A binder to this site on a bacterial DNA polymerase faced a mixed surface. Acidic side chains, which are costly to pull out of water without a polar partner, lay beside exposed hydrophobic patches, spread over helices, strands and loops. The binder was an antibody Fv. All structures here were predicted, and every shift in binding was computed from them, not measured.

Target sequence: MKPSEALALKRDQLAAIVARYPTTNLRVYGSVVHGKDQDNEELDLLVDALPGATLFHLGGLYNDLEELLGVPVCLLTPPEVPIKYRSQVLAEARPV

Starting antibody: VH: QVQLVQSGAEVKKPGASVKVSCKASGYTFTIYNIHWVRQAPGQGLEWMGRINSGSGLIKYAPRLQDRVTMTRDTSTSTVYMELSSLRSEDTAVYYCARSFQHYIDYWGQGTTVTVSS VL: DVVMTQSPLSLPVTLGQPASISCKSSQSPPYPFRLLLLNWFQQRPGQSPRRLIYEVSNRASGVPDRFSGSGSGTDFTLKISRVEAEDVGVYYCMQIFRVLYTFGQGTRLEIK

Modelled complex:
């Protein structure tokens, strides 16, 4: 299954999962937003950490998203995006 | 402190199966992945696959997908790798390794599996 | 199928001298950001591998600053500015491509 197909199937459930954690503003970027995603690719997701978010919260969110979507997920916050690509990633990212 | 402790050495005959365990401690088991990587004598590292310890989502290396099975038990914080239809070229040290998403950081001590007739 | 090719495979070095290890990927990932899923591991004699460099150039915790990584596209380099006796071992690059983890063949660093 392509990441874009998995996202489309489960889109309505994503907000509830993000709300379990001190996180907000889940977005998709990368091959999905460019219409170039392939089977067995990771789904590239970006999320904002709210005050009090820890590695435990972000790891839990990552795990719950991967379980729901049934595809591998790469979940980053903006500071975790390498500086060279950060502007590009933030500009292309789209709400899920 | 993070530890990955693997089961002991195994000697097997061709055609048999082996199951190696990797017990995790010192961290929250369910928010990390566990990888299996093997190293034949005098050879490099070969990735076998990974399991998400929380979700149970698995990816196998294509060359091994017909013979490898990975499972986890969250109640004991343990991951298992089973390799079936063993051949002499499966003789190797088998490592488990932890990752946060992509980032492999800690490795187990390794488990020597010897396949001989 | 991605192949990671390291050179040299054997690297004898005099103590205190620099060392350089090349890693080349057979394919460029379709999204440029994913080029940064390039990692280096060190395996000392008789030990498990350990993380050395992640995201091309970031040193893992506890790794001395004499280790540095660089590269882009399909070409990556690990450098040791001054080799010490404890640096003896095998060095592996690894790239992640479409959820597949691929190691180079390894470079054996020895003191001559």
């Amino acid at each position: 299954m392509k990441p874009s197909e998995a996202l489309a199937l489960k889109r309505d459930q994503l907000a509830a999962i993000v709300a379990r954690y001190p996180t907000t503003n889940l977005r998709v970027y990368g091959s999905v937003v460019h219409g170039k995603d392939q089977d067995n690719e990771e789904l590239d997701l970006l999320v904002d950490a709210l005050p009090g978010a820890t590695l435990f919260h972000l790891g839990g969110l990552y795990n719950d998203l991967e379980e729901l979507l049934g595809v591998p997920v790469c979940l980053l916050t903006p500071p975790e995006v390498p500086i060279k690509y950060r502007s590009q990633v933030l500009a292309e990212a789209r709400p899920v | 402190q993070v530890q990955l402790v693997q089961s002991g050495a195994e000697v097997k005959k061709p055609g048999a199966s082996v199951k190696v365990s990797c017990k995790a401690s010192g961290y929250t088991f369910t928010i990390y992945n566990i990888h299996w990587v093997r190293q034949a004598p005098g050879q490099g590292l070969e990735w076998m696959g990974r399991i998400n310890s929380g979700s149970g989502l698995i990816k196998y290396a294509p060359r091994l997908q017909d013979r490898v099975t990975m499972t986890r038990d969250t109640s004991t914080s343990t991951v298992y790798m089973e390799l079936s239809s063993l051949r002499s070229e499966d003789t190797a040290v088998y490592y488990c390794a932890r990752s946060f998403q992509h980032y492999i950081d800690y490795w187990g001590q390794g488990t020597t599996v010897t396949v001989s007739s | 199928d991605v192949v990671m090719t390291q050179s040299p495979l054997s690297l004898p070095v005099t103590l205190g001298q620099p060392a350089s290890i090349s890693c080349k990927s057979s394919q460029s990932p379709p999204y440029p950001f994913r080029l940064l899923l390039l990692n280096w591991f060190q395996q000392r004699p008789g030990q498990s591998p350990r993380r050395l460099i992640y995201e091309v150039s970031n040193r893992a915790s506890g790794v001395p600053d004499r280790f540095s990584g660089s590269g882009s596209g399909t070409d990556f380099t690990l450098k040791i500015s001054r080799v010490e006796a404890e640096d003896v071992g095998v060095y592996y690059c690894m790239q992640i491509f479409r959820v597949l983890y691929t190691f180079g063949q390894g470079t054996r660093l020895e003191i001559k």

H: and L: mark the antibody's heavy and light chains, each numbered sequentially, and residues without a prefix belong to the target. At the start, the heavy chain's complementarity-determining regions (CDRs) lay mainly along the helical stretch from Leu55 to Glu67. CDR-L1 covered Tyr29, Pro82 and Tyr85, while CDR-L3 faced Glu41 and Glu42. Each mutant was made from the best design so far and compared with it.

Changing L:Arg98 to Lys in CDR-L3 sent computed binding sharply down. The arginine had rested against Glu41 and formed a salt bridge with it, whereas the mutant could not be placed reliably on the target. Lysine keeps the positive charge, so arginine's reach or its flat, hydrogen-bonding guanidinium group may have mattered.

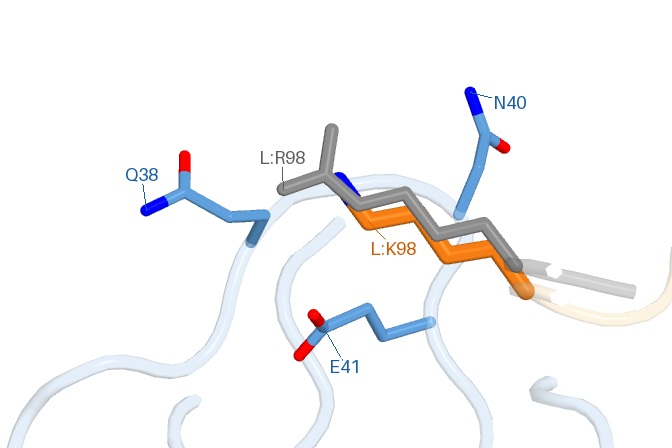
L:Arg98 to Lys is overlaid on the earlier pose near Gln38, Asn40 and Glu41, with the old side chain gray, the new one orange and target residues blue. These views use one predicted model apiece and draw its polar contacts as dashes; the text follows the consensus of the predictions, so the two can differ.

With H:Phe100 changed to Ala in CDR-H3, computed binding went down. The ring had lain against Leu55 and Gly59, and alanine made no lasting contact. A glycine in a helix leaves a shallow hollow that a large side chain can cover, and a methyl group was probably too small to do so.

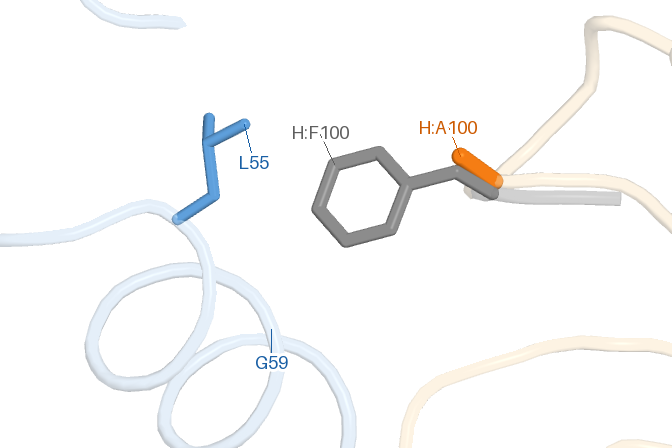
H:Phe100 to Ala is shown beside Leu55 and Gly59.

The next mutant paired H:Tyr32 to Val in CDR-H1 with H:Gly54 to Gln in CDR-H2, and computed binding fell. The tyrosine had only grazed Leu55, and the valine only grazed Asn63. The glutamine leaned on Asn63 and hydrogen-bonded to Asp64 and Glu67, but hydrogen bonds from H:Ser55 to Asn63 and H:His102 to Glu42 disappeared. The new bonds may not have repaid those losses, though neither change was tested alone.

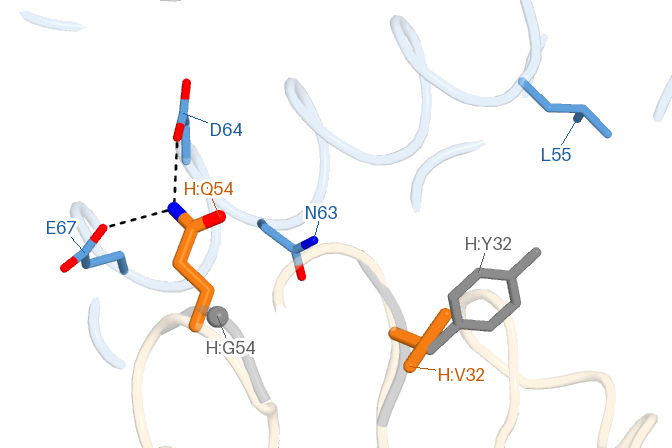
H:Gly54 to Gln and H:Tyr32 to Val appear with Leu55, Asn63, Asp64 and Glu67.

Changing H:Asn52 to Ile in CDR-H2 brought computed binding far down. The asparagine had donated a hydrogen bond to Glu66, and the mutant yielded no trustworthy pose. A branched hydrocarbon cannot replace that bond and plausibly made a poor neighbor for the carboxylate.

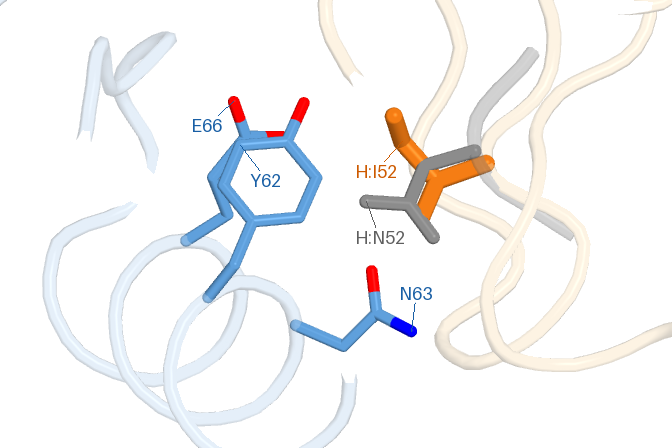
H:Asn52 to Ile is drawn with Tyr62, Asn63 and Glu66.

When H:Gly54 to Asn was combined with H:His102 to Arg in CDR-H3, computed binding went down. The asparagine settled against Asn63, while the backbone hydrogen bond from H:Ser55 to that residue was lost. The arginine kept histidine's contact with Cys74 but not its hydrogen bond to Glu42. Placing a positive charge near an acid was not enough to make a salt bridge.

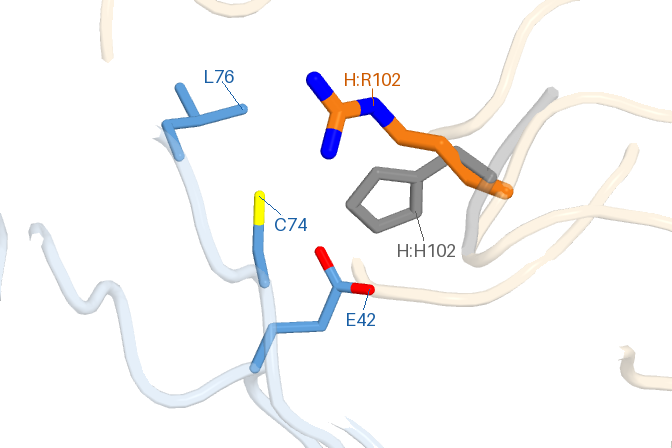
H:His102 to Arg is shown among Glu42, Cys74 and Leu76.

H:His102 to Asn, made alone, also lowered computed binding. Asparagine preserved the hydrogen bond to Glu42 but gave up the ring's packing against Glu42 and Cys74, and the salt bridge between L:Arg98 and Glu41 vanished. Histidine's shape therefore seemed to contribute along with its polarity.

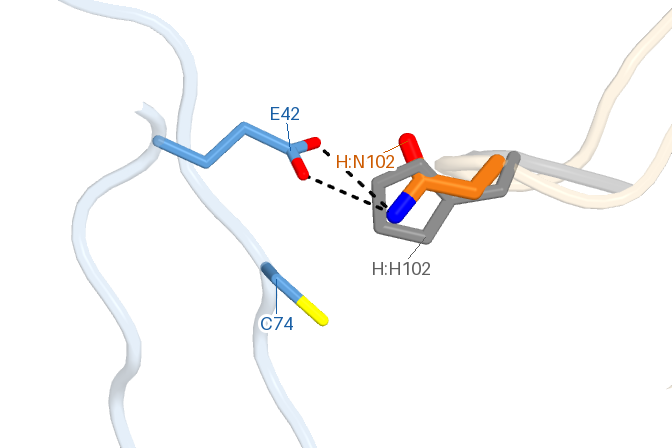
H:His102 to Asn appears beside Glu42 and Cys74.

A mutant carrying H:Leu57 to Arg in CDR-H2 and L:Tyr31 to Met in CDR-L1 took computed binding down. The arginine hydrogen-bonded to the backbone of Gly70 but lost leucine's contacts with Val71 and Pro72. Methionine touched Gly30 and Ser31, without tyrosine's packing on Tyr29 or its hydrogen bond to Glu92. Either change could have been responsible.

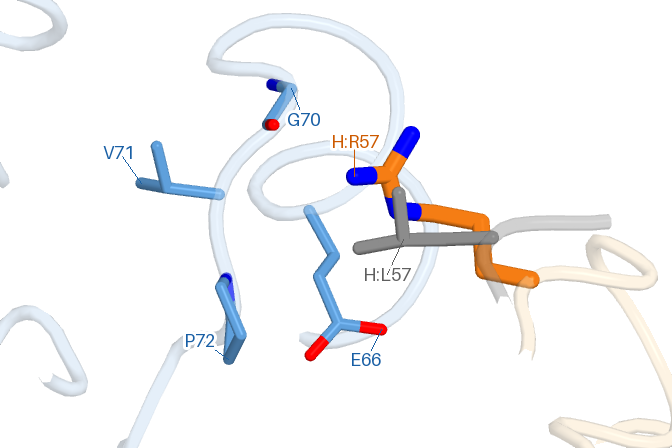
H:Leu57 to Arg is drawn with Glu66, Gly70, Val71 and Pro72.

Together, H:Arg50 to Lys and H:Asn52 to Leu drove computed binding steeply down. Both original CDR-H2 residues had engaged Glu66, the arginine by a salt bridge and the asparagine by a hydrogen bond. The mutant's placement was too uncertain to read. The result echoed the earlier hydrophobic replacement of H:Asn52, although lysine's share was unknown.

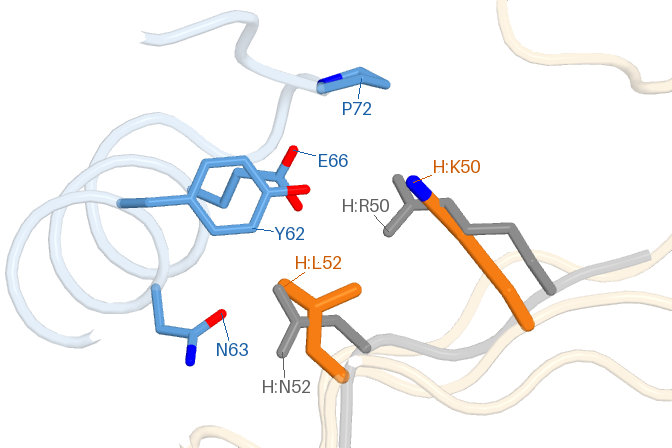
H:Asn52 to Leu and H:Arg50 to Lys are shown near Tyr62, Asn63, Glu66 and Pro72.

Changing H:Ser55 to Thr in CDR-H2 made computed binding go up. Serine had touched Glu67 and made a backbone hydrogen bond to Asn63. Threonine, with its extra methyl group, packed against Asn63, which now took a backbone hydrogen bond from H:Thr30. Elsewhere, L:Tyr31 reached His34, H:Asn33 lost its hydrogen bond to Tyr62, and H:Leu57 left Gly70 and Val71. A snugger fit around Asn63 may explain the gain, and this mutant became the best design so far.

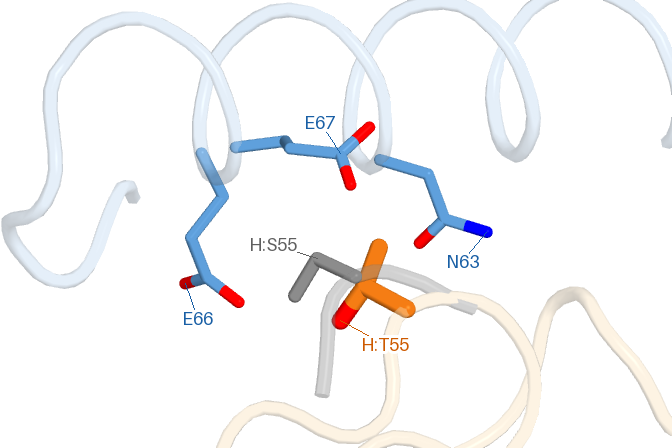
H:Ser55 to Thr appears with Asn63, Glu66 and Glu67.

With L:Leu37 to Ile in CDR-L1 and L:Arg98 to Ser, computed binding dropped a long way. Neither L:Leu37 nor its replacement held on to the target. Serine lost arginine's contact with Gln38 and its salt bridge to Glu41, and the antibody shifted position. Given the earlier lysine mutant, removing the arginine was the likelier cause.

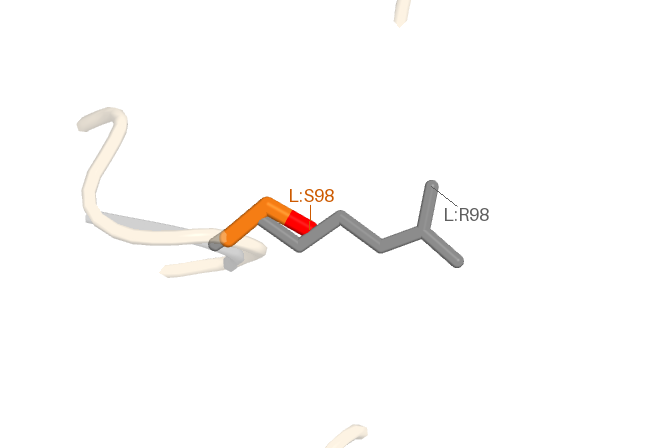
L:Arg98 to Ser is shown with the old binder overlaid on the new pose and no target residue near enough to draw.

Pairing H:Arg50 to Val with L:Tyr31 to Leu pushed computed binding far down. The arginine had paired with Glu66, while the tyrosine had touched Tyr29, Gly30 and His34 and hydrogen-bonded to Glu92. No dependable pose emerged for the mutant. Both replacements removed a polar partner for a glutamate, a plausible cost that could not be divided between them.

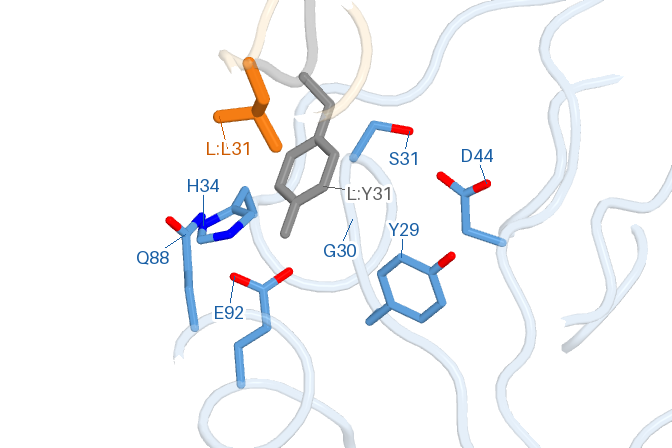
L:Tyr31 to Leu is overlaid on the earlier pose near Tyr29, Gly30, His34 and Glu92.

After H:Thr55 to Val was combined with L:Phe33 to Ile in CDR-L1, computed binding went down. Valine, shaped like threonine but lacking its hydroxyl, contacted Asn63 and Glu67. Isoleucine stayed on Pro82 and Tyr85 but fell short of Tyr29 and Leu76, which the ring had covered. Losing the hydroxyl, the ring or both apparently outweighed gains elsewhere, including a restored hydrogen bond from H:Asn33 to Tyr62.

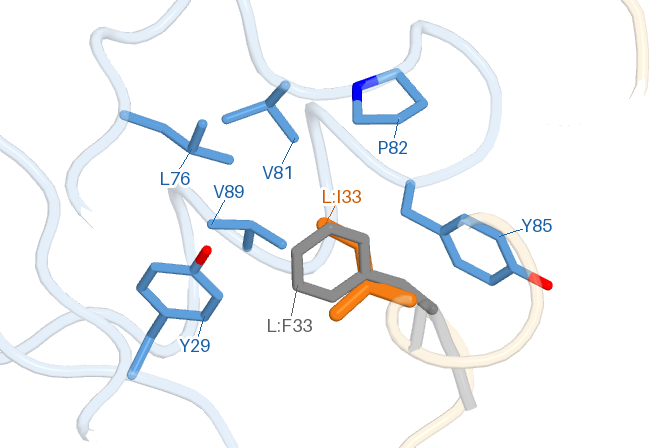
L:Phe33 to Ile is drawn among Tyr29, Leu76, Pro82 and Tyr85.

H:Leu57 to Ile and H:Lys59 to Gln, both in CDR-H2, sent computed binding up. Isoleucine lay against Glu66 just as leucine had. The lysine had only brushed Asn40, and the glutamine only brushed Pro72. These contacts did not explain the gain, and both changes were carried forward together into the best design so far.

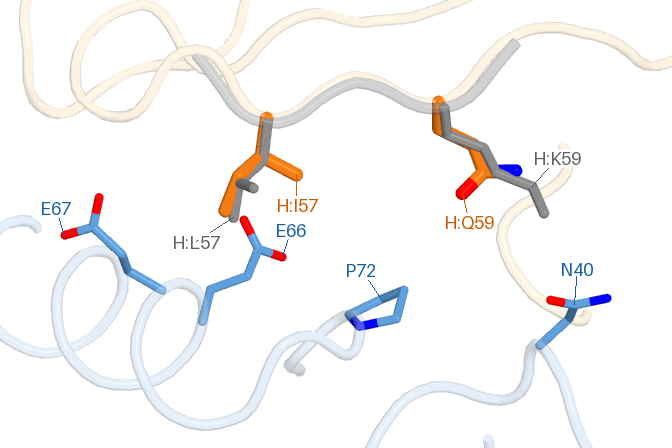
H:Leu57 to Ile and H:Lys59 to Gln appear with Asn40, Glu66, Glu67 and Pro72.

The next mutant joined H:Gln101 to Tyr in CDR-H3 with L:Val99 to Gln in CDR-L3, and computed binding fell sharply. Tyrosine kept the hydrogen bond to the Leu75 backbone, added one to Glu80, and lay against Leu55, Leu58, Gly59 and Tyr62. The new glutamine exchanged valine's packing on Glu42 and Pro72 for hydrogen bonds to Tyr62 and the Val73 backbone. However, the antibody moved, and CDR-H1 lost contacts with Phe56, Gly59 and Asn63. The larger side chains may have won local contacts at the expense of the overall fit.

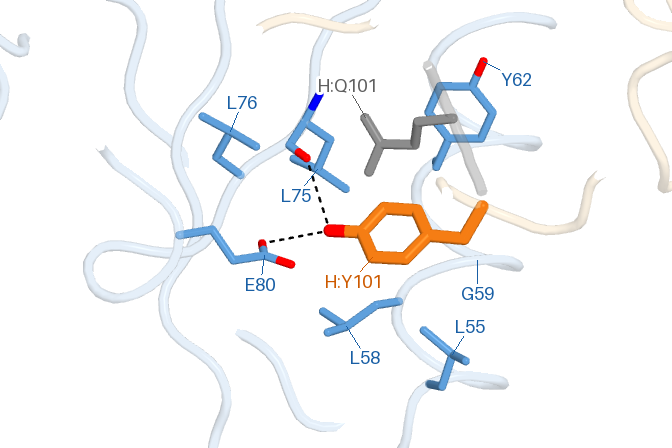
H:Gln101 to Tyr is shown with Leu55, Leu58, Tyr62, Leu75 and Glu80.

Changing L:Arg34 to Thr in CDR-L1 brought computed binding down. The salt bridge to Asp44 was lost, and the short, neutral threonine found no stable partner. L:Arg98 regained its salt bridge to Glu41, but this evidently did not compensate.

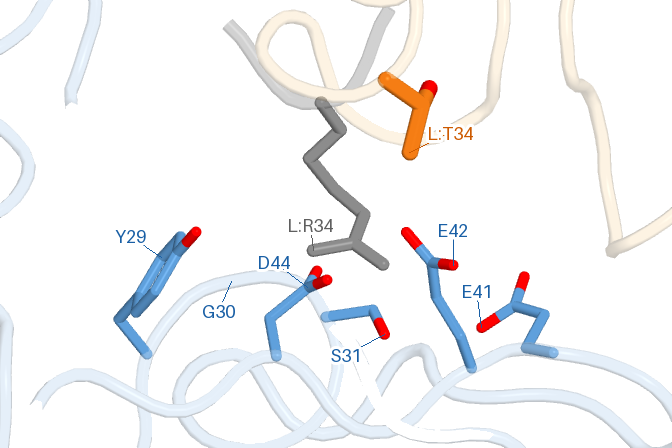
L:Arg34 to Thr is drawn near Tyr29, Glu41, Glu42 and Asp44.

When H:Asn33 was changed to Leu in CDR-H1, computed binding went up. Both side chains merely skimmed Tyr62, while H:Arg50 lost its salt bridge to Glu66 and H:His102 left Cys74. Leucine may have been cheaper to bury than an amide no longer bonded to the target, but the contacts themselves offered no explanation. The change was kept.

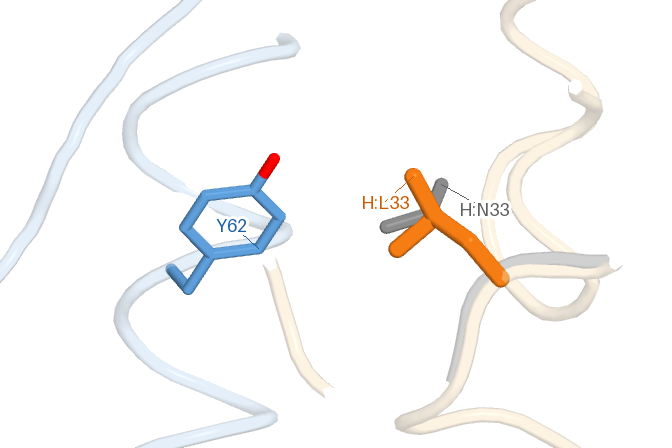
H:Asn33 to Leu appears beside Tyr62.

H:Thr30 to Gln in CDR-H1, together with L:Phe33 to Val, left computed binding about level. The hydrogen bond to Asn63 survived, as expected of one made through the backbone. Valine retained only Tyr85 from the patch that phenylalanine had covered. Either the ring mattered less than its contacts suggested or the glutamine offset its loss, so the earlier drop with isoleucine could not simply be blamed on size. Neither change was kept.

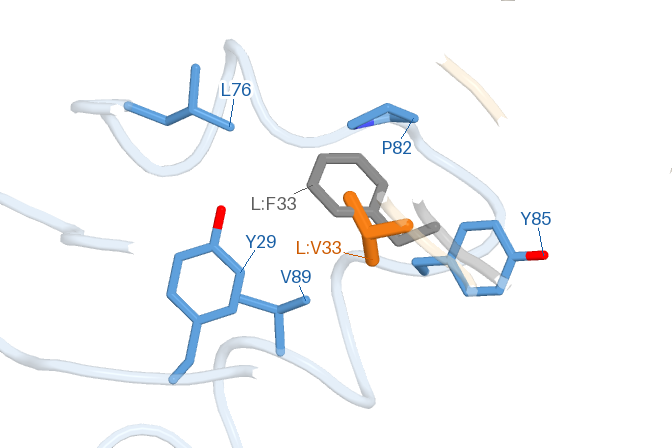
L:Phe33 to Val is shown among Tyr29, Leu76, Pro82, Tyr85 and Val89.

The best design overall carried H:Asn33 to Leu, H:Ser55 to Thr, H:Leu57 to Ile and H:Lys59 to Gln. Its computed binding was far above that of the start, and its interface was predicted with confidence.

Final antibody: VH: QVQLVQSGAEVKKPGASVKVSCKASGYTFTIYLIHWVRQAPGQGLEWMGRINSGTGIIQYAPRLQDRVTMTRDTSTSTVYMELSSLRSEDTAVYYCARSFQHYIDYWGQGTTVTVSS VL: DVVMTQSPLSLPVTLGQPASISCKSSQSPPYPFRLLLLNWFQQRPGQSPRRLIYEVSNRASGVPDRFSGSGSGTDFTLKISRVEAEDVGVYYCMQIFRVLYTFGQGTRLEIK

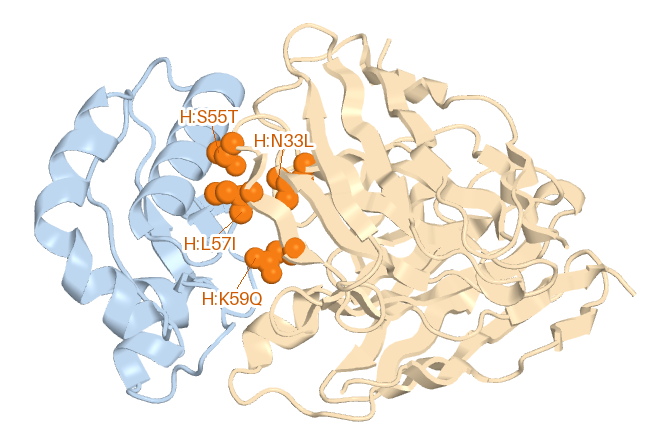
The whole final complex is shown with the target pale blue, the antibody pale orange and the side chains that differ from the start as orange spheres.

Facing the acidic cluster of Glu41, Glu42 and Asp44, the predictions favored the long cationic side chains of L:Arg98 and L:Arg34 and the polar ring of H:His102. Along the helix, they favored the bulk of H:Phe100 over Leu55 and Gly59, and the small polar H:Asn52 and H:Thr55 near Asn63. They also preferred hydrophobic H:Leu33 beside Tyr62, and H:Ile57 with H:Gln59 as a pair. Support for keeping H:Arg50, H:Gly54, H:Gln101, L:Tyr31 and L:Val99 came only from combined changes, and the evidence on L:Phe33 was mixed.

The predictions argued against hydrophobic replacements for H:Asn52, against shortening L:Arg34 or L:Arg98, and against treating lysine as equivalent to the latter. Mutants that gained hydrogen bonds through larger side chains lost established contacts and fared worse. Computed binding went up with modest changes in CDR-H1 and CDR-H2 that left CDR-H3 and the light chain as they were.